# Mutating a nanobody against a Nonomuraea isochorismatase family protein

An aspartate in a loop, directly beside a helical arginine, marks the binding site on this target, an isochorismatase family protein from Nonomuraea. The rest of the site is largely helical, with a further loop nearby. The binder is a 118-residue nanobody (VHH). Structures and verdicts on binding all come from computation, with no experiment behind them.

Target sequence, possibly a single domain: MPLPAIPHYDMPAALAASAVHWSPQRDRAALLVHDMQNYFLRPFEGDRVLGALLANVHALRQACAEHGIPVIYSRQAGSQSAGERGLTAEFWGPGMSDSPADTAIPEAIAPRPGDHEVIKRRYSAFHDSTLRQLLTDLDRDQLIICGVYAHIGIQQTAADAMQHDLPPFVVADAVADFDRDRHETALRYVGDLFGRVLRAHNVITAFSQQRQARSGAAG

Starting nanobody: QVQLVESGGGLVQAGGSLRLSCAASGSTLSDSIMGWYRQAPGKERELVAAITSDSSVTYYADSVKGRFTISRDNAKNTVYLQMNSLKPEDTAVYYCAAFDTKKIKEYWGQGTQVTVSS

Numbering runs sequentially along each chain and follows no antibody scheme. Every mutation is in the binder, and each step is made from and compared with the running best, initially the starting nanobody.

## Step 1. Position 33

Valine in place of Ile33, in CDR1, is predicted to be harmless. Isoleucine lies against target Asp47, Leu50 and Gly51, and the shorter valine keeps all but Leu50. Binder Val57 also loses its packing on target Arg48. Neither loss appears costly, but with no gain, Ile33 stays.

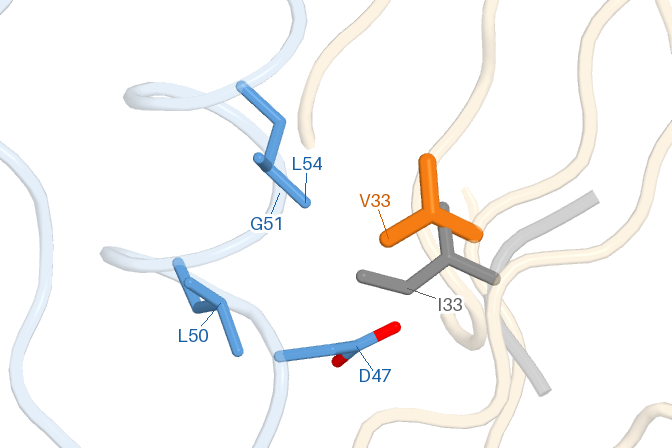
Valine in place of Ile33 near target Asp47, Leu50, Gly51 and Leu54, with the old side chain gray, the new one orange and target residues blue. In every panel, a dashed line is a polar contact in that particular model; only those that persist from model to model count as bonds in the text.

## Step 2. Positions 33 and 56

With histidine in place of Ile33 and glutamate in place of Ser56, predicted affinity falls, and no reliable complex emerges. Histidine brings a polar ring to a partly nonpolar patch, while glutamate adds charge where the CDR2 serine only grazes target Arg48. Either could be responsible.

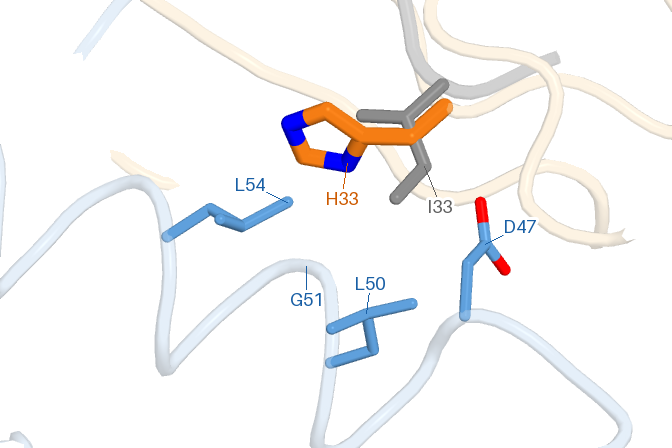
Histidine in place of Ile33, with target Asp47, Leu50, Gly51 and Leu54.

## Step 3. Positions 57 and 106

Isoleucine in place of Val57, together with lysine in place of Glu106, scores below the running best and leaves the binding mode uncertain. Val57 rests on target Arg48. Glu106, in CDR3, lies against target Pro106 and Glu107 and hydrogen-bonds to the backbone of Glu107 and Ala108. Lysine might seem a better neighbor for an acid, but it cannot accept hydrogen bonds, which may matter more. The two mutations are not separated.

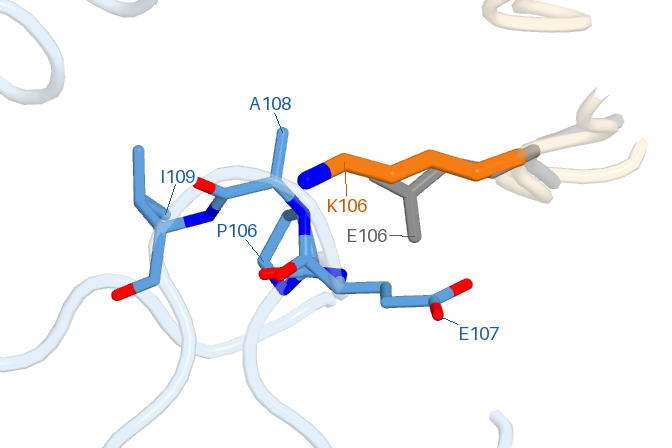
Lysine in place of Glu106, overlaid on the earlier design's pose, with target Pro106, Glu107, Ala108 and Ile109.

## Step 4. Position 59

Glutamate in place of Tyr59 is predicted to weaken binding. This CDR2 tyrosine covers target Ala55, and the variant cannot be placed with confidence. A carboxylate is probably a poor substitute for a ring over a small nonpolar residue.

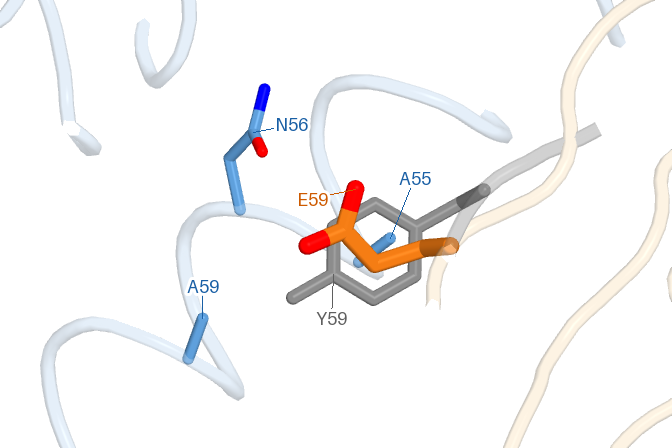
Glutamate in place of Tyr59, with target Ala55, Asn56 and Ala59.

## Step 5. Position 99

Alanine in place of Phe99 is predicted to be harmful, and the model settles on no dependable pose. The CDR3 phenylalanine spans target Leu54 and Pro106, a hydrophobic gap that a methyl group presumably leaves unfilled.

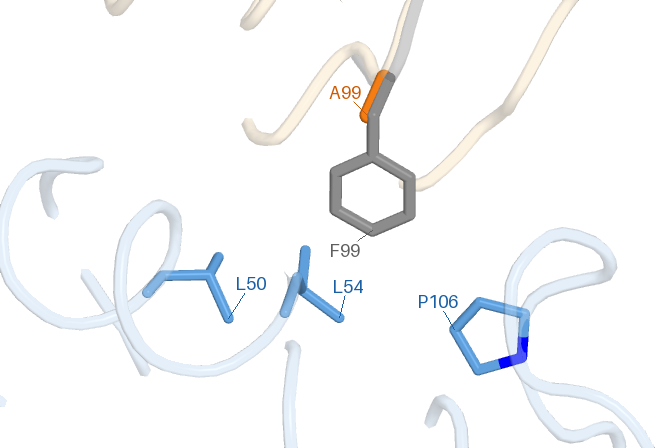
Alanine in place of Phe99, overlaid on the earlier design's pose, with target Leu50, Leu54 and Pro106.

## Step 6. Position 33

Arginine in place of Ile33 scores below the running best, with no trustworthy docked structure. Although target Asp47 offers an opposite charge, the patch also includes Leu50 and Gly51, which likely suit a compact nonpolar side chain better.

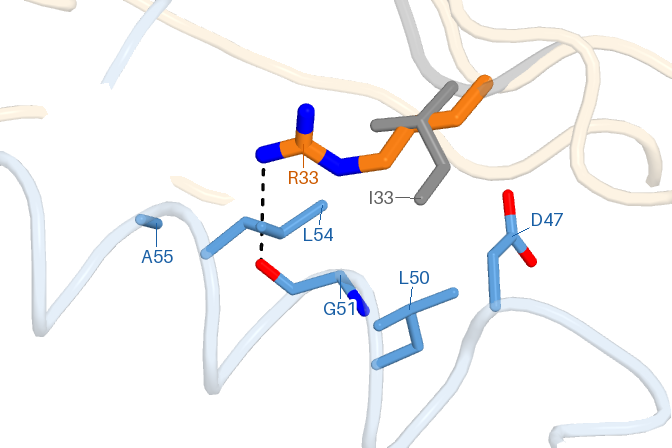
Arginine in place of Ile33, with target Asp47, Leu50, Gly51, Leu54 and Ala55.

## Step 7. Position 52

Leucine in place of Thr52, in CDR2, is predicted to strengthen binding. Both residues sit against target Asp47, but leucine offers more nonpolar surface. Binder Asp54 no longer crowds the like-charged Asp47, and this relief may contribute. The gain comes although binder Glu46 leaves target Gln62 and binder Asp62 loses its hydrogen bond to target His201. This variant becomes the running best.

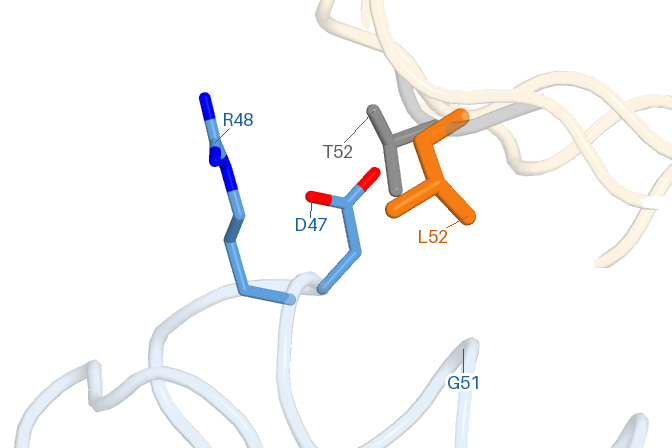
Leucine in place of Thr52, with target Asp47, Arg48 and Gly51.

## Step 8. Positions 54 and 56

Predicted affinity falls with glutamate in place of Asp54 and histidine in place of Ser56. In the running best, Asp54 forms a salt bridge with target Arg48. The longer glutamate instead meets target Asp47, making a backbone hydrogen bond but bringing two acids together. Histidine finds no stable partner, and binder Leu47 loses its backbone hydrogen bond to target His58, while binder Leu52 gains target Gly51. The lost salt bridge is a plausible cause, though not isolated.

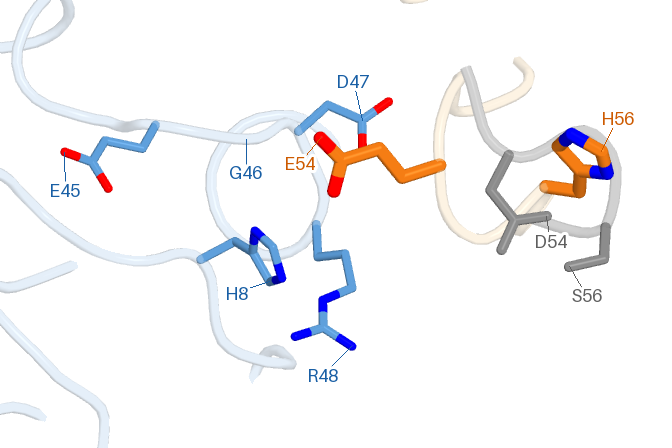
Glutamate in place of Asp54 and histidine in place of Ser56, with target His8, Glu45, Gly46, Asp47 and Arg48.

## Step 9. Position 57

Glutamine in place of Val57 leaves predicted affinity about level. A glancing contact with target Arg48 gives way to one with target Asp10, and binder Glu46 gains a hydrogen bond to target Gln62. Position 57 seems peripheral, and valine is retained.

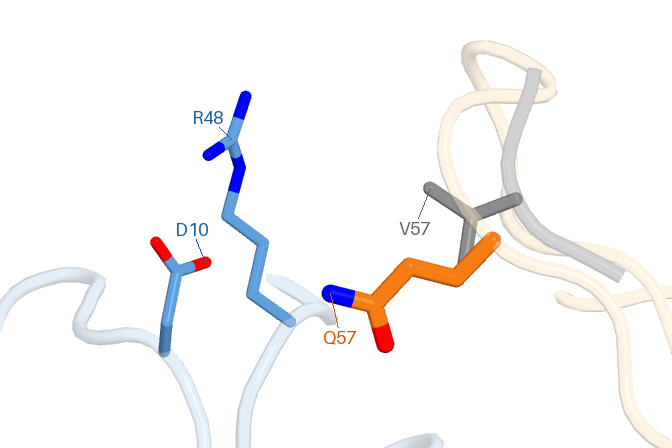
Glutamine in place of Val57, with target Asp10 and Arg48.

## Step 10. Positions 34 and 103

With arginine in place of Met34 and arginine in place of Lys103, predicted affinity rises sharply. Position 34, in CDR1, has no lasting target contact before or after, and position 103, in CDR3, gives up a faint one with target Arg42. Binder Tyr59 now also reaches target Ala59, but the contacts hardly explain so large a gain, and neither mutation can be credited alone. Both are carried forward.

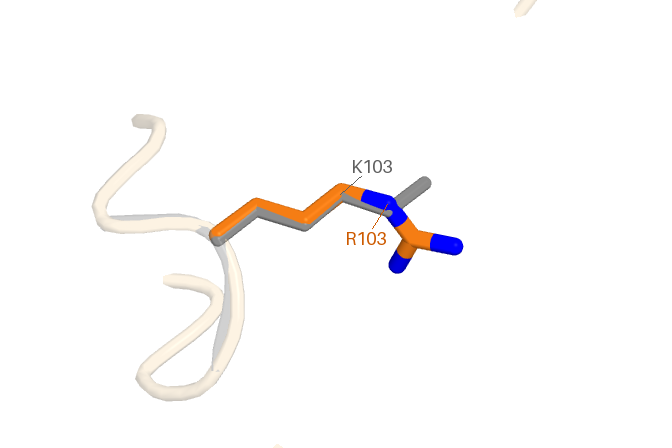
Arginine in place of Lys103, with no target residue near enough to draw.

## Step 11. Position 32

Arginine in place of Ser32, in CDR1, scores far below the running best. Like serine, it only brushes target Asp47 and forms no salt bridge. Binder Thr101 gains contact with Asp47, but framework Trp108 loses its hydrogen bond to target Glu107 and its packing on target Ala108, suggesting that the binder shifts at a cost to that loop contact.

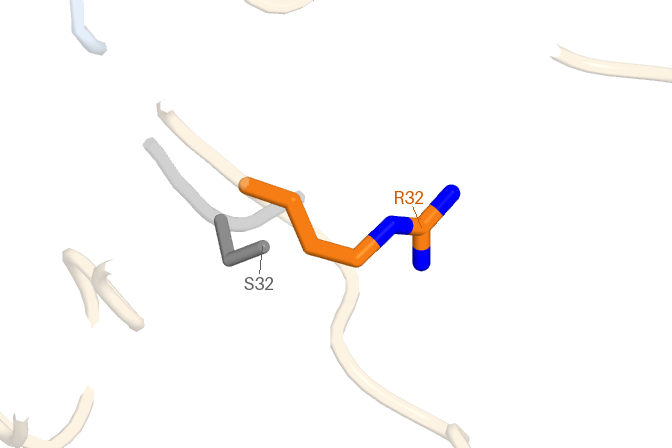
Arginine in place of Ser32, with no target residue within drawing range.

## Step 12. Positions 52 and 59

Serine in place of Leu52, combined with phenylalanine in place of Tyr59, is predicted to be very harmful and yields no convincing pose. Leu52 by now lies across target Asp47 and Arg48, and Tyr59 across target Ala55 and Ala59. Serine removes much of the packing surface and phenylalanine removes a hydroxyl, but their shares of the loss are unknown.

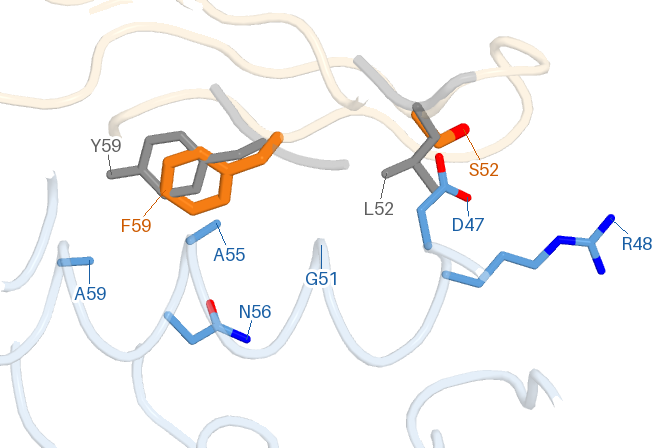
Serine in place of Leu52 and phenylalanine in place of Tyr59, with target Asp47, Arg48, Gly51, Ala55, Asn56 and Ala59.

## Step 13. Positions 52 and 104

Threonine in place of Leu52 and methionine in place of Ile104 are together predicted to weaken binding greatly. Threonine keeps target Asp47 but not Arg48, which binder Val57 takes up, and binder Asp54 again approaches Asp47, undoing the relief of step 7. In CDR3, methionine meets the same target residues as isoleucine: Asn38, Leu41 and Arg42. The reversion probably contributes, and methionine may too.

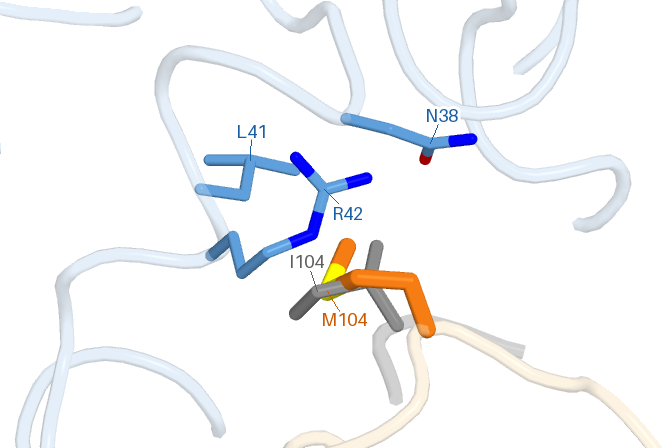
Methionine in place of Ile104, with target Asn38, Leu41 and Arg42.

## Step 14. Position 106

Aspartate in place of Glu106 is predicted to be harmless, though no improvement, so glutamate remains. The shorter acid preserves the packing on target Pro106 and Glu107 and the hydrogen bonds to the backbone of Glu107 and Ala108. The carboxylate seems to count for more than its reach.

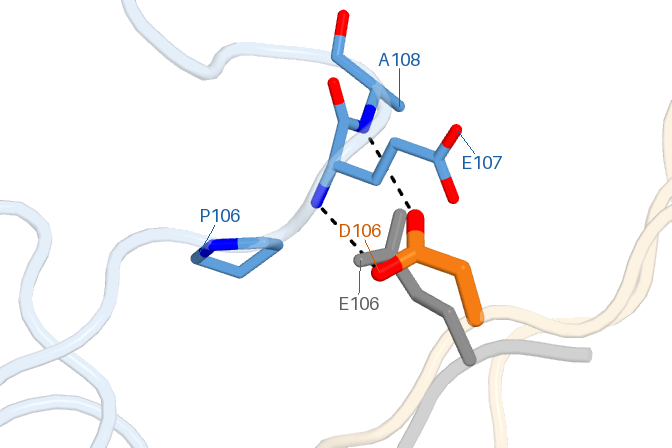
Aspartate in place of Glu106, with target Pro106, Glu107 and Ala108.

## Step 15. Positions 52 and 104

The variant with isoleucine in place of Leu52 and methionine in place of Ile104 scores far below the running best. Both positions keep their target partners, so the contacts do not account for the drop. Methionine is shared with step 13, and its flexible chain may fit less snugly, but both steps also put a beta-branched residue at 52.

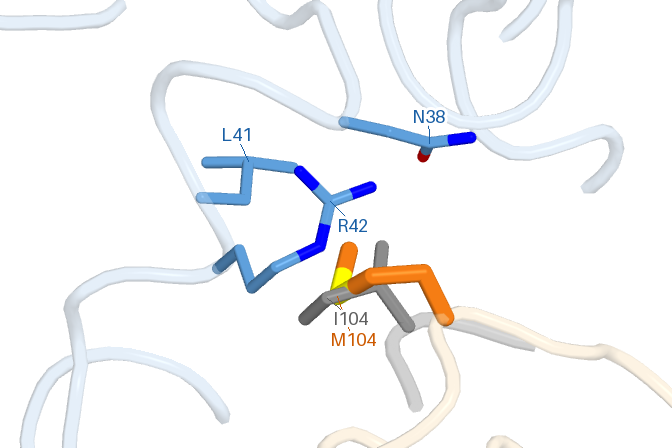
Methionine in place of Ile104, beside target Asn38, Leu41 and Arg42.

## Step 16. Position 54

Predicted affinity falls steeply with arginine in place of Asp54, and the complex is no longer modelled reliably. The mutation removes the acid paired with target Arg48 and substitutes a positive charge, likely turning attraction into repulsion.

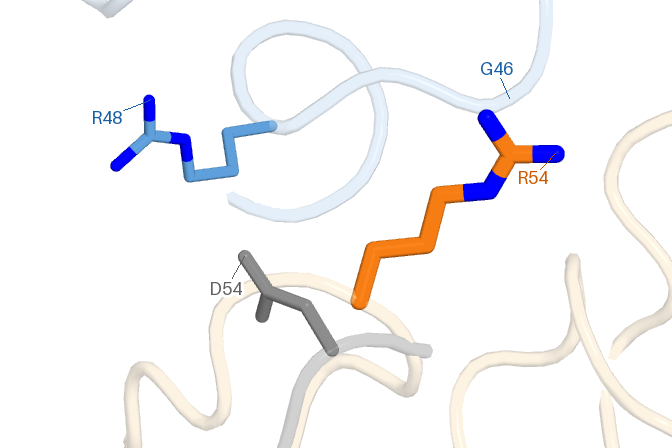
Arginine in place of Asp54, with target Gly46 and Arg48.

## Step 17. Positions 33 and 99

Proline in place of Ile33, with leucine in place of Phe99, scores level with the running best and is not adopted. Proline keeps the contact with target Asp47. Leucine trades packing on target Leu54 and Pro106 for light contact with Leu50 and Leu54. Binder Leu52 gains target Gly51, while binder Glu46 nears the like-charged target Glu66. In this pairing, leucine apparently retains enough of the nonpolar bulk that alanine lacks.

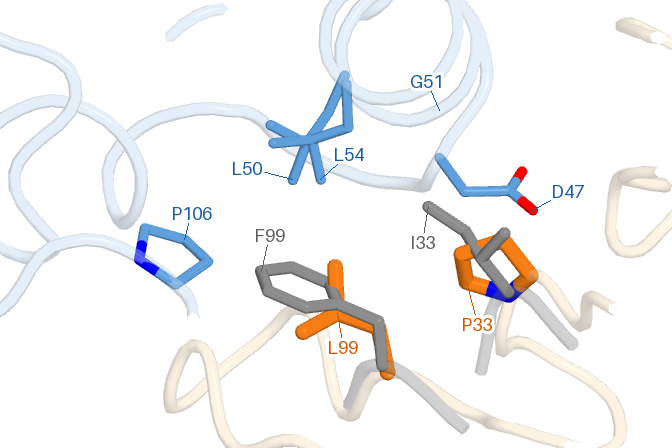
Proline in place of Ile33 and leucine in place of Phe99, with target Asp47, Leu50, Gly51, Leu54 and Pro106.

## Step 18. Positions 52 and 53

Arginine in place of Leu52 plus glutamate in place of Ser53 is predicted to weaken binding severely, leaving no credible pose. Leu52 lies against target Asp47 and Arg48, and Ser53 hydrogen-bonds to Asp47, partly through backbone. Each new residue could face a like charge, arginine at Arg48 and glutamate at Asp47, so either or both may be at fault.

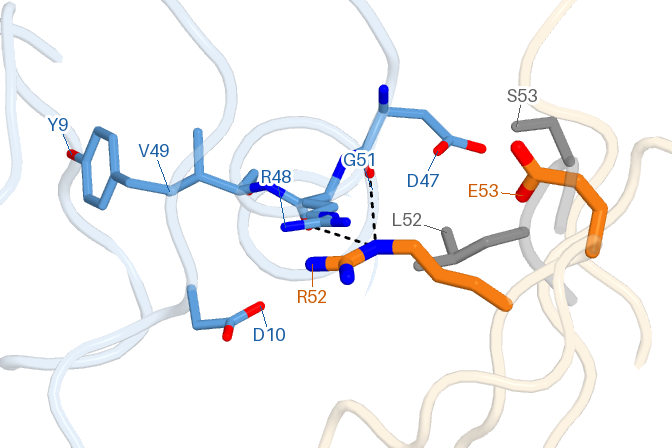
Arginine in place of Leu52 and glutamate in place of Ser53, with target Tyr9, Asp10, Asp47, Arg48, Val49 and Gly51.

## The final design

The best design overall comes from step 10, with leucine in place of Thr52 and arginine in place of both Met34 and Lys103. It scores far above the start, and its interface is predicted with confidence.

Final nanobody: QVQLVESGGGLVQAGGSLRLSCAASGSTLSDSIRGWYRQAPGKERELVAAILSDSSVTYYADSVKGRFTISRDNAKNTVYLQMNSLKPEDTAVYYCAAFDTKRIKEYWGQGTQVTVSS

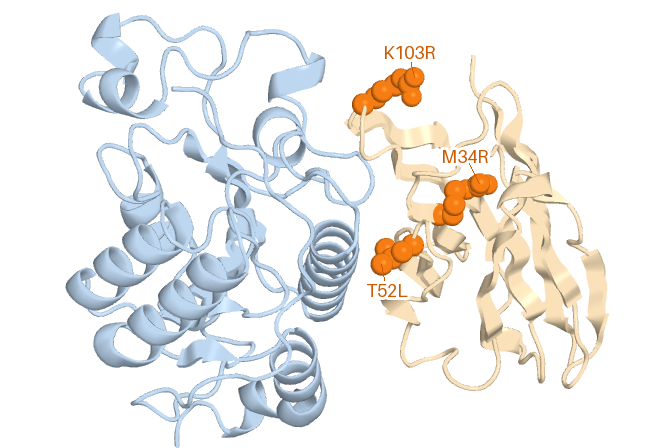
The whole final complex, with the target pale blue, the binder pale orange and side chains that differ from the start as orange spheres.

## What this target wants

At target Asp47 and Arg48, the predictions favor a CDR2 with leucine at 52 for packing, serine at 53 for hydrogen bonds and aspartate at 54 for a salt bridge. Along the helices they favor uncharged packing from the binder: a compact nonpolar residue at 33, tyrosine at 59, a large hydrophobe at 99 and isoleucine at 104, although positions 53 and 104 are tested only in pairs. Either acid at binder position 106 suits the backbone of target Glu107 and Ala108.

The framework adds contacts that are never mutated, including Tyr37 and Leu47 on target His58, Glu44 with target Arg61, and Trp108 on target Glu107 and Ala108. Binder Arg34 and Arg103 are favored as a pair, for reasons that remain unclear.

The predictions argue against arginine at binder positions 32, 33 or 54, glutamate at 59 and alanine at 99. Above all, they do not reward placing a positive charge near target Asp47 simply because it is acidic, perhaps because Arg48 and nonpolar surface lie so close.